Biochemist: How does a nanobody grip a site where glutamates, which are costly to pull out of water, lie among hydrophobic side chains on helices and loops? Our target is a LysR family transcriptional regulator from Rhizobiaceae.

Target sequence: MKIAVIGATGMMGSKIARILERDGFDITRASTSTGVNAYTGEGVERALSGADVVIDVTNTGSFGETDTLDFFRKTSGNLLSAAKASGVTHYLALSVVAVDRLVENDYFRAKLVQENLIRASGLPFTIARSTQMFEFFNGIVDASAVDETLRVPSVRVQPIAADEAAGAITNLATAKPSNSIVEIGGPEAFELVEIAQELLTAAEDPRPVVLDPTARYFGVALSKDGLLPSCIIATGTLSFHEWLFTSMSVQDVA

Starting nanobody: DVQLVESGGGLVQAGGSLRLSCAASGFTLDPYYEYWGRQAPGKGREWVSGIRWSDDYTAYASSVKGRFTISRDNAKNTLYLQMNNLKPEDTALYYCAKFAYERTGNVIRPNQYYWGQGTQVTVSS

Predicted structure:
């Protein structure tokens, strides 16, 4: 089984590639640094030559300056065309839980377009929608900052460690194609405001957190449970608190 | 004033058992997460086990799962850690902790972790 990892230098791609190499799989690491540009198509046919499985974890940050819809359309077009030509038997893409409820946001709309292109391709596929990764929440905190206050929307999340999401993706990619959308999530649901408060406390950041019912999640108004998965098939076991505790920069207790 | 006091540590041979207690006083808080951590000499802090106050959801570090059991007694305001089949690598200072926050309407005030001073567990080979 030969596996092509597309976007292999990103956070998720590097974790996936490491797991597959550790487990003895024959992989191709494809990224712009290895001469593979899925947006332009450069190197894509070579990267997918002889591949049985494609793991698509491409993201806009890997391929230059373009809008997100154009990026995912061209990337998916090039990858799906090459995958069909190479006789790929499983195309797996990482997506986002609740993406279909987030379409007011350009990025999430583009991800949904990516999903639809894969579903229409005729390739055997799996679309793995993941909940938010613990590693992403510092970005959510930054996006919520207004002057000296964090204004956080009233939504719940069920986050997962990136390492565990990567493990779930490798398990799905090396199994039979589900030909469906599947969901990956963490072991615990939280109000987003709770996560924000805990991150600030761990960082010794004194800014107050305001639960703001008018605040939007990346520009989208959602119900309280609008970000929760419907039916997780792969659940992480690392708790948010264990993850946060091991990553804290707080000095030793006296 | 919040006070967390651990007890039950000591010297034990490999394969043995200990039960740690963490008595809390002065703690009048909204639903919280309570946990045990440990720190071995020359090593970083390690989270061991936690319990969510609202529904008693429990979680364990992979290194202790199946050997340690967290529980609490709300009437005594006491958190417990039952440690079975102890190994020399379990040698550490064990401490309990509580995470709490204070909410007034939509405003959540900055919190801090509340820590005990710890109780020493030493497992001889």
């Amino acid at each position: 089984m030969k596996i092509a990892v597309i976007g292999a230098t990103g956070m998720m791609g590097s974790k996936i590639a490491r797991i597959l190499e550790r487990d003895g799989f024959d992989i191709t690491r494809a990224s712009t640094s290895t001469g593979v540009n899925a947006y332009t198509g450069e190197g894509v046919e070579r990267a997918l030559s002889g591949a049985d499985v494609v793991i698509d974890v491409t993201n806009t940050g890997s391929f230059g300056e373009t809008d997100t819809l154009d990026f995912f359309r061209k990337t998916s077009g090039n990858l799906l065309s090459a995958a069909k030509a190479s006789g790929v038997t499983h195309y797996l893409a990482l997506s986002v839980v609740a993406v279909d409820r987030l379409v007011e946001n350009d990025y999430f709309r583009a991800k949904l377009v990516q999903e639809n292109l894969i579903r229409a391709s005729g390739l055997p596929f799996t679309i793995a929608r993941s909940t938010q990764m613990f590693e992403f929440f510092n970005g959510i905190v930054d996006a919520s900052a207004v002057d000296e206050t964090l204004r956080v929307p009233s939504v719940r999340v069920q986050p997962i460690a990136a390492d565990e999401a990567a493990g779930a993706i490798t398990n799905l990619a090396t199994a039979k194609p589900s030909n469906s959308i599947v969901e990956i999530g963490g072991p615990e649901a939280f109000e987003l405001v709770e996560i924000a408060q805990e991150l600030l406390t761990a960082a010794e950041d004194p800014r107050p957190v305001v639960l703001d019912p008018t605040a939007r999640y990346f520009g989208v108004a959602l119900s309280k449970d609008g970000l929760l998965p419907s039916c997780i098939i792969a659940t992480g076991t690392l708790s948010f608190h264990e993850w946060l505790f091991t990553s804290m920069s707080v000095q030793d207790v006296a | 004033d919040v006070q967390l006091v651990e007890s039950g540590g000591g010297l034990v041979q490999a394969g043995g058992s200990l039960r740690l207690s963490c008595a809390a006083s002065g703690f009048t808080l909204d639903p919280y997460y309570e946990y045990w951590g440990r720190q071995a000499p020359g090593k970083g802090r390690e989270w061991v086990s936690g319990i969510r106050w609202s529904d008693d959801y429990t979680a364990y570090a992979s290194s202790v799962k199946g050997r340690f059991t967290i529980s609490r007694d709300n009437a005594k305001n006491t958190l417990y850690l039952q440690m079975n089949n102890l190994k020399p690598e379990d040698t550490a200072l064990y401490y309990c902790a509580k995470f709490a926050y204070e909410r007034t309407g939509n405003v959540i005030r900055p919190n801090q972790y509340y820590w005990g001073q710890g109780t020493q567990v030493t497992v001889s080979s």

Structural biologist: Every structure and binding effect here is computed, not measured. Numbering is sequential along each chain, with no antibody scheme. Of the residues we discuss, those numbered up to 125 are the binder's and the rest are the target's. Each candidate is compared with the best so far, the parent sequence.

Biochemist: Y57 in CDR2 rests against target E188. In CDR3, F99 lies on E198 and T201, and Q112 grazes T201. Would Y57S+F99A+Q112P make the binder better?

Structural biologist: Probably, yes, by a large predicted margin, so this becomes the parent sequence. None of the new residues holds a steady contact. Elsewhere, binder Y32 gains contacts with Q197 and T201, and W47 with H241, while the losses include R52's salt bridge to E188. Removing bulk may let the binder settle differently, but no single edit can take the credit.

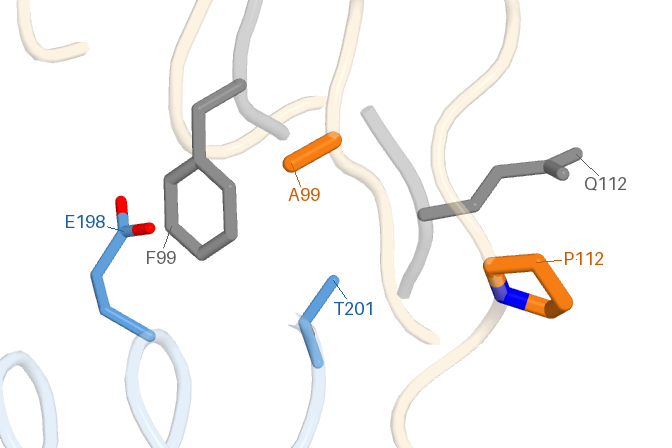
F99A+Q112P near target E198 and T201, with old side chains gray, new ones orange and target residues blue. Each close-up shows one of several predicted models, with close polar atoms joined by dashes; the discussion ignores those that don't recur across predictions.

Biochemist: In CDR1, Y32 touches target Q197, E198 and T201, and Y33 touches E198 and H241. R103 in CDR3 brushes L211. Would you call Y32P+Y33K+R103D a stronger or weaker binder?

Structural biologist: Much weaker, as predicted. No reliable bound arrangement emerges. Losing two neighboring rings from the interface is a plausible cause.

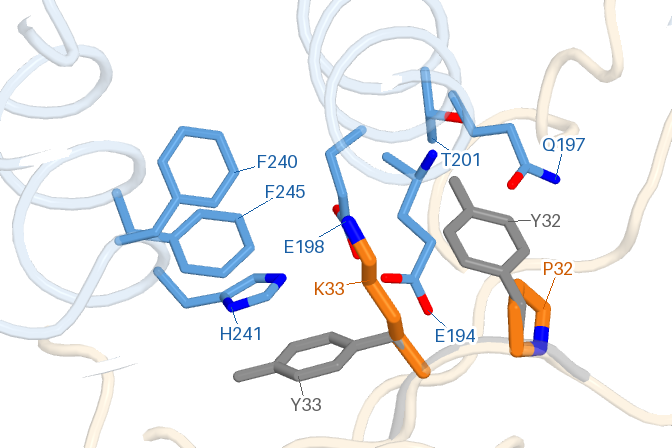
Y32P+Y33K laid onto the parent's pose, near target Q197, E198, T201 and H241.

Biochemist: Y113 in CDR3 hydrogen-bonds to target E198 and leans on T201 and F245. Is the binder worse after Y113K?

Structural biologist: Yes, it is predicted to bind far worse, and its placement is uncertain. Lysine might seem suited to a nearby glutamate, but it probably cannot replace the ring's broad packing surface.

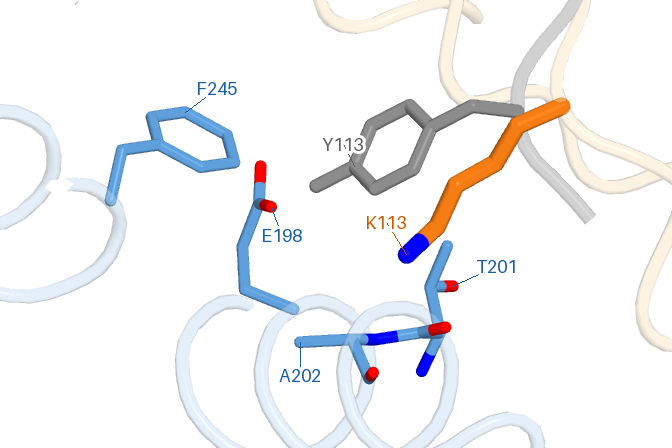
Y113K laid onto the parent's pose, beside target E198, T201, A202 and F245.

Biochemist: R52 in CDR2 forms a salt bridge with target E194, hydrogen-bonds to A189's backbone and lies against F190. Y33 and Y113 both contact E198. Can Y33F+R52Q+Y113I be regarded as beneficial?

Structural biologist: No, it is predicted to be highly detrimental, with no dependable pose. The lost charge at 52 and the lost ring at 113 could both contribute.

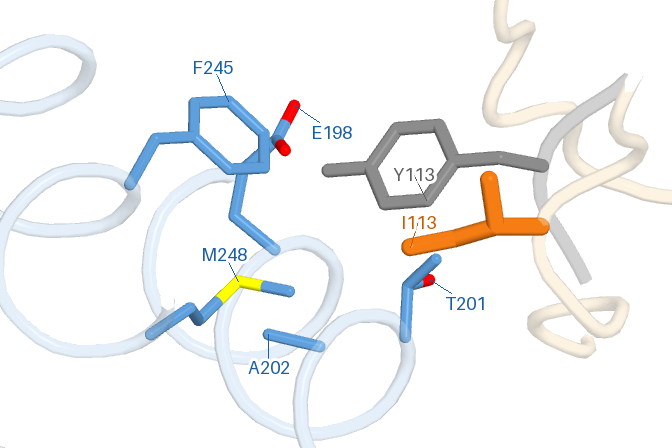
Y113I with target E198, T201, A202 and F245.

Biochemist: N106 in CDR3 pairs backbone to backbone with target L211, while Y32 and Y33 sit against E198. Does Y32M+Y33K+N106L strengthen binding?

Structural biologist: No, predicted binding gets much weaker. The complex is too uncertain for contacts to explain it, though both CDR1 rings are again removed.

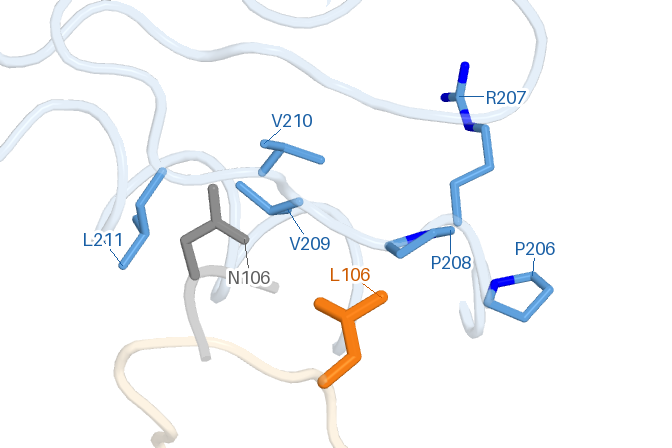
N106L laid onto the parent's pose, along target P206 to L211.

Biochemist: In CDR3, V107 skims target P208 to V210, and I108 touches Q197 and L211 while pairing with V209's backbone. Y32 hydrogen-bonds to T201 and Q197's backbone. Is Y32L+V107W+I108L a gain or a loss?

Structural biologist: Seemingly a large loss, with no convincing pose predicted. Tryptophan may be too bulky beside that target loop, but this candidate cannot separate the edits.

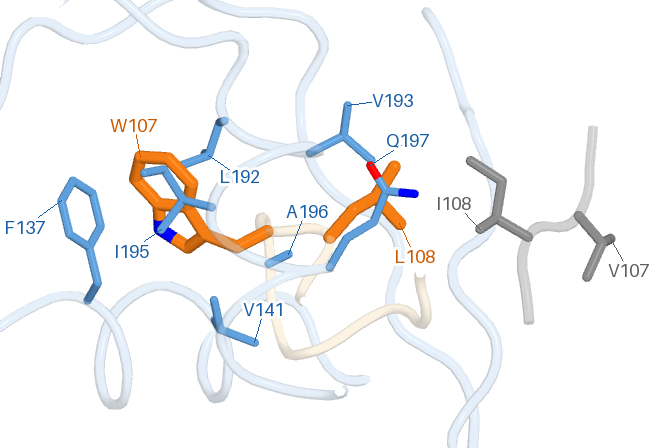
V107W+I108L laid onto the parent's pose, near target F137, V141, V193 and Q197.

Biochemist: R52 pairs with target E194, I108 with V209, and Y113 with E198. Would R52L+I108V+Y113K make the binder better?

Structural biologist: Probably not; it looks far worse in the prediction and cannot be placed reliably. Y113K is damaging alone and may suffice to explain this.

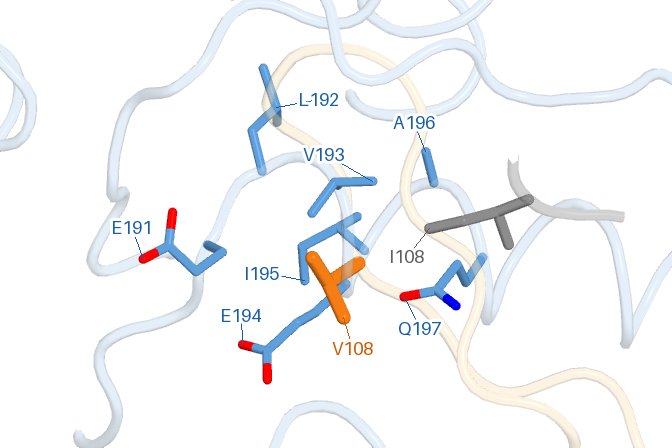
I108V laid onto the parent's pose, beside target E191 to Q197.

Biochemist: Besides making its hydrogen bonds, Y32 presses against target Q197 and E198. Would Y32L alone give a stronger or weaker binder?

Structural biologist: Stronger, by prediction, and it becomes the parent sequence. L32 keeps the packing without the hydrogen bonds. Binder R45 gains contact with F245, R52 with H241 and P110 with P206, although S54 loses its bond to E194 and Y113 leaves F245. A smaller side chain may fit this helix more comfortably. That also points to V107W or I108L in the earlier loss.

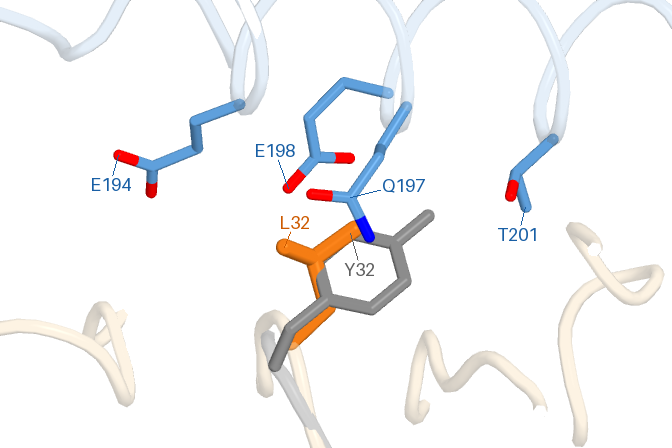
Y32L with target E194, Q197, E198 and T201.

Biochemist: Now L32 touches target Q197 and E198, R52 reaches A189, F190, E194 and H241, and Y113 meets E198, T201 and A202. Is L32Y+R52Y+Y113L worse than the parent sequence?

Structural biologist: Yes, modelled binding is far worse, with no trustworthy pose. It undoes a favorable edit while removing a charge and a ring at other positions, and each may cost something.

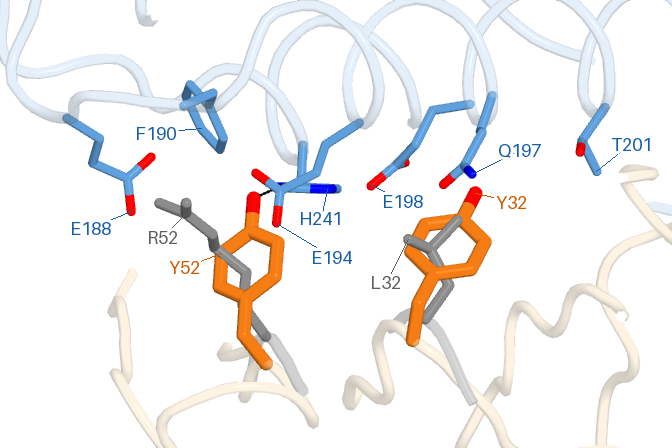
L32Y+R52Y with target F190, E194, Q197, E198 and H241.

Biochemist: Y33 lies on target E198 and H241, its CDR1 neighbor Y35 on F245, and I108 on Q197 and L211. Is Y33K+Y35E+I108T beneficial?

Structural biologist: No, it is computed to be very detrimental. K33 only grazes L244, E35 hardly reaches F245, and T108 has no lasting contact. N106's backbone bond to L211 also goes. Polar replacements probably strip away useful hydrophobic packing.

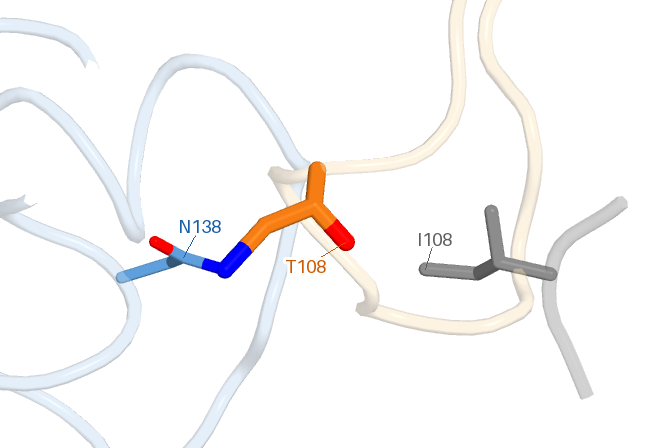
I108T near target N138, with the parent laid onto the candidate's pose.

Biochemist: S54 in CDR2 only just reaches target E194. Does S54G strengthen binding?

Structural biologist: No, binding is expected to weaken. G54 makes no steady contact. Despite new contacts from Y35 and W47, R52 loses its bond to A189 and L32 leaves E198. Glycine's flexibility may loosen the loop that presents R52.

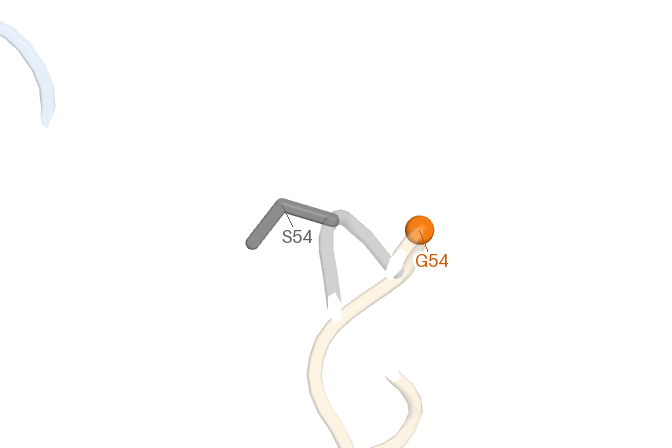
S54G, with the parent laid onto the candidate's pose and no target residue close enough to draw.

Biochemist: A99 lightly touches target T201. In your view, is A99Y a gain or a loss?

Structural biologist: Seemingly a loss, and a large one as modelled. Y99 hydrogen-bonds to E198 and lies against it and T201, but L32 loses E198, R45 loses F245 and P110 loses L200. A ring here may make its own contacts at the expense of the overall fit, consistent with the gain from the candidate containing F99A.

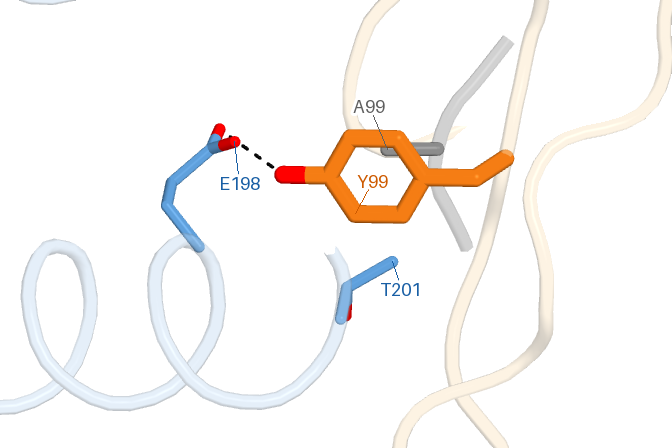
A99Y with target E198 and T201.

Biochemist: Y113 hydrogen-bonds to target E198 and covers T201 and A202. Would Y113F make the binder better?

Structural biologist: Probably not; predicted binding looks unchanged, so the parent sequence stays. F113 keeps the packing and adds M248, while binder Y35 picks up a hydrogen bond to E198. The ring seems to matter more than its hydroxyl.

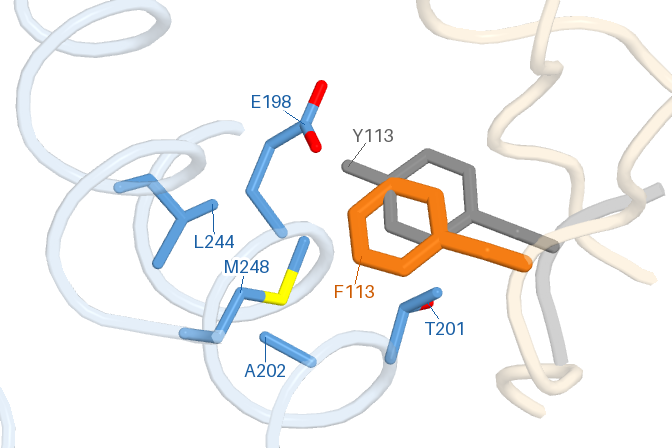
Y113F with target E198, T201, A202 and M248.

Biochemist: Y33 contacts target E198 and H241, R52 bridges to E194, and Y101 in CDR3 brushes Q197. Would Y33N+R52K+Y101L be stronger or weaker?

Structural biologist: Far weaker in the prediction, with no clear binding position. Keeping a positive charge at 52 does not protect this combination, though the responsible edit is unclear.

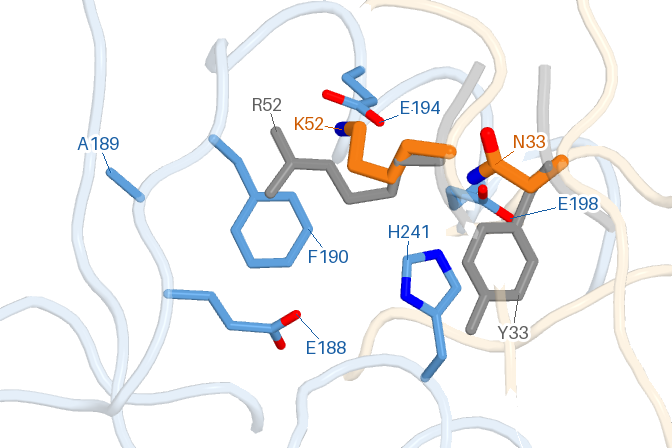
Y33N+R52K laid onto the parent's pose, near target F190, E194, E198 and H241.

Biochemist: N106 and I108 pair with the target backbone at L211 and V209, and P110, also in CDR3, sits on L200 and P206. Is the binder worse after N106I+I108M+P110H?

Structural biologist: No, it is predicted to bind about the same, and the edits are not kept. I106 touches V210 in place of the L211 bond, M108 retains the V209 backbone bond, and H110 contacts V209 and hydrogen-bonds to Q197. The new contacts plausibly offset those lost.

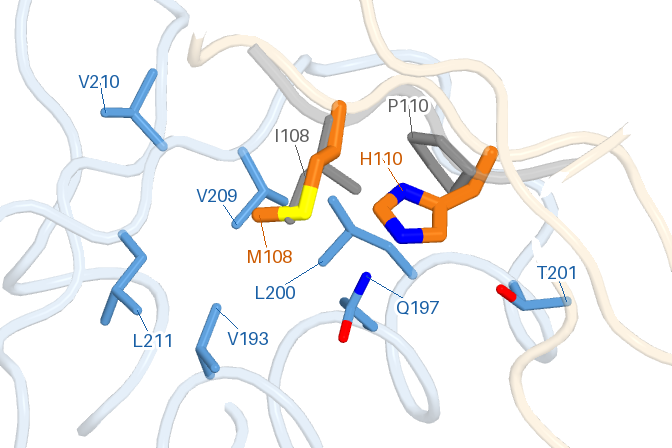
I108M+P110H with target Q197, L200, V209 and L211.

Biochemist: L32 rests on target Q197 and E198. Can L32Q be regarded as beneficial?

Structural biologist: No, it is predicted to be inconsequential, so leucine stays. Q32 hydrogen-bonds to Q197, E198 and T201. Those bonds may only repay the cost of taking an amide out of water.

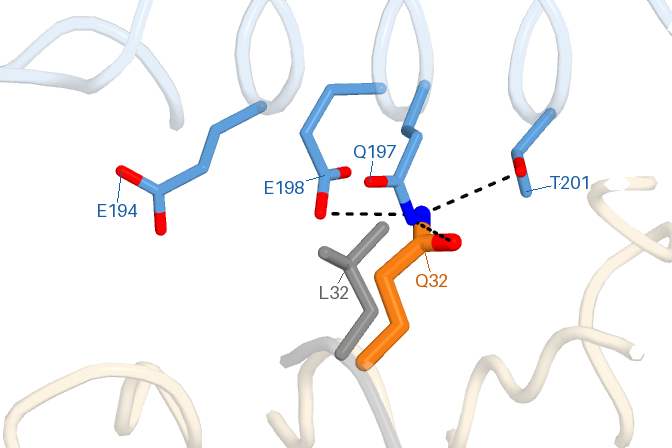
L32Q with target E194, Q197, E198 and T201.

Biochemist: R52 has its salt bridge to target E194, its bond to A189's backbone, and packing against F190 and H241. Does R52Y alone strengthen binding?

Structural biologist: No, computed binding gets much weaker. Y52 keeps the packing and hydrogen-bonds to E198 and H241, but the salt bridge and backbone bond disappear. A neutral ring is apparently a poor substitute for arginine in this acidic patch.

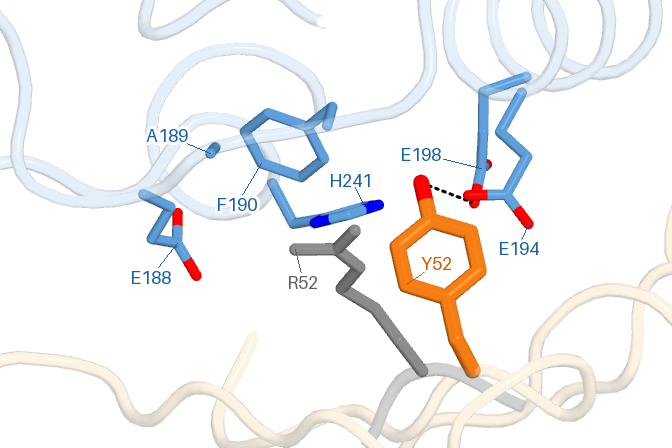
R52Y with target A189, F190, E194, E198 and H241.

Biochemist: Which candidate ranks highest overall?

Structural biologist: The one carrying Y32L+Y57S+F99A+Q112P. It is predicted to bind far better than the start, with a confidently modelled interface.

Its sequence: DVQLVESGGGLVQAGGSLRLSCAASGFTLDPLYEYWGRQAPGKGREWVSGIRWSDDSTAYASSVKGRFTISRDNAKNTLYLQMNNLKPEDTALYYCAKAAYERTGNVIRPNPYYWGQGTQVTVSS

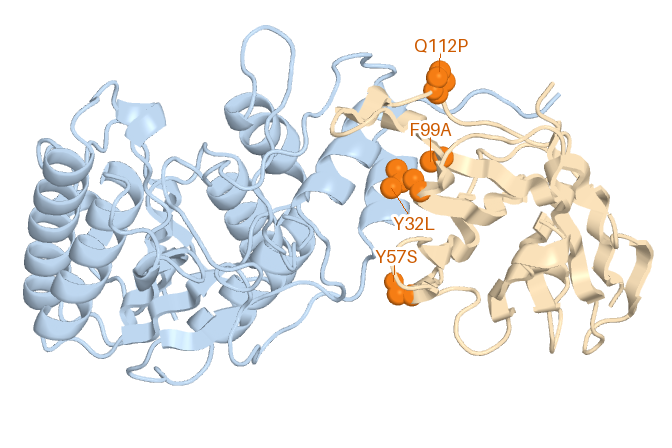
The whole complex, with the target pale blue, the binder pale orange and side chains that differ from the start as orange spheres.

Biochemist: So what does this target want from a binder?

Structural biologist: The predictions favor arginine at binder position 52, facing target E194, and an aromatic ring at 113, tyrosine or phenylalanine, over T201 and A202. They prefer leucine or glutamine to tyrosine at 32, and a small residue at 99.

Binder Y33, Y35 and framework R45 and W47 cover the region around target H241 and F245, though none is edited alone. CDR3 positions 106 to 110 follow the target loop from P206 to L211, and they tolerate a set of replacements that preserves the backbone bond to V209.

The predictions disfavor tyrosine at 52 or 99, lysine at 113, glycine at 54, and making 33, 35 and 108 polar together. Extra hydrogen bonds alone are no assurance of better predicted binding.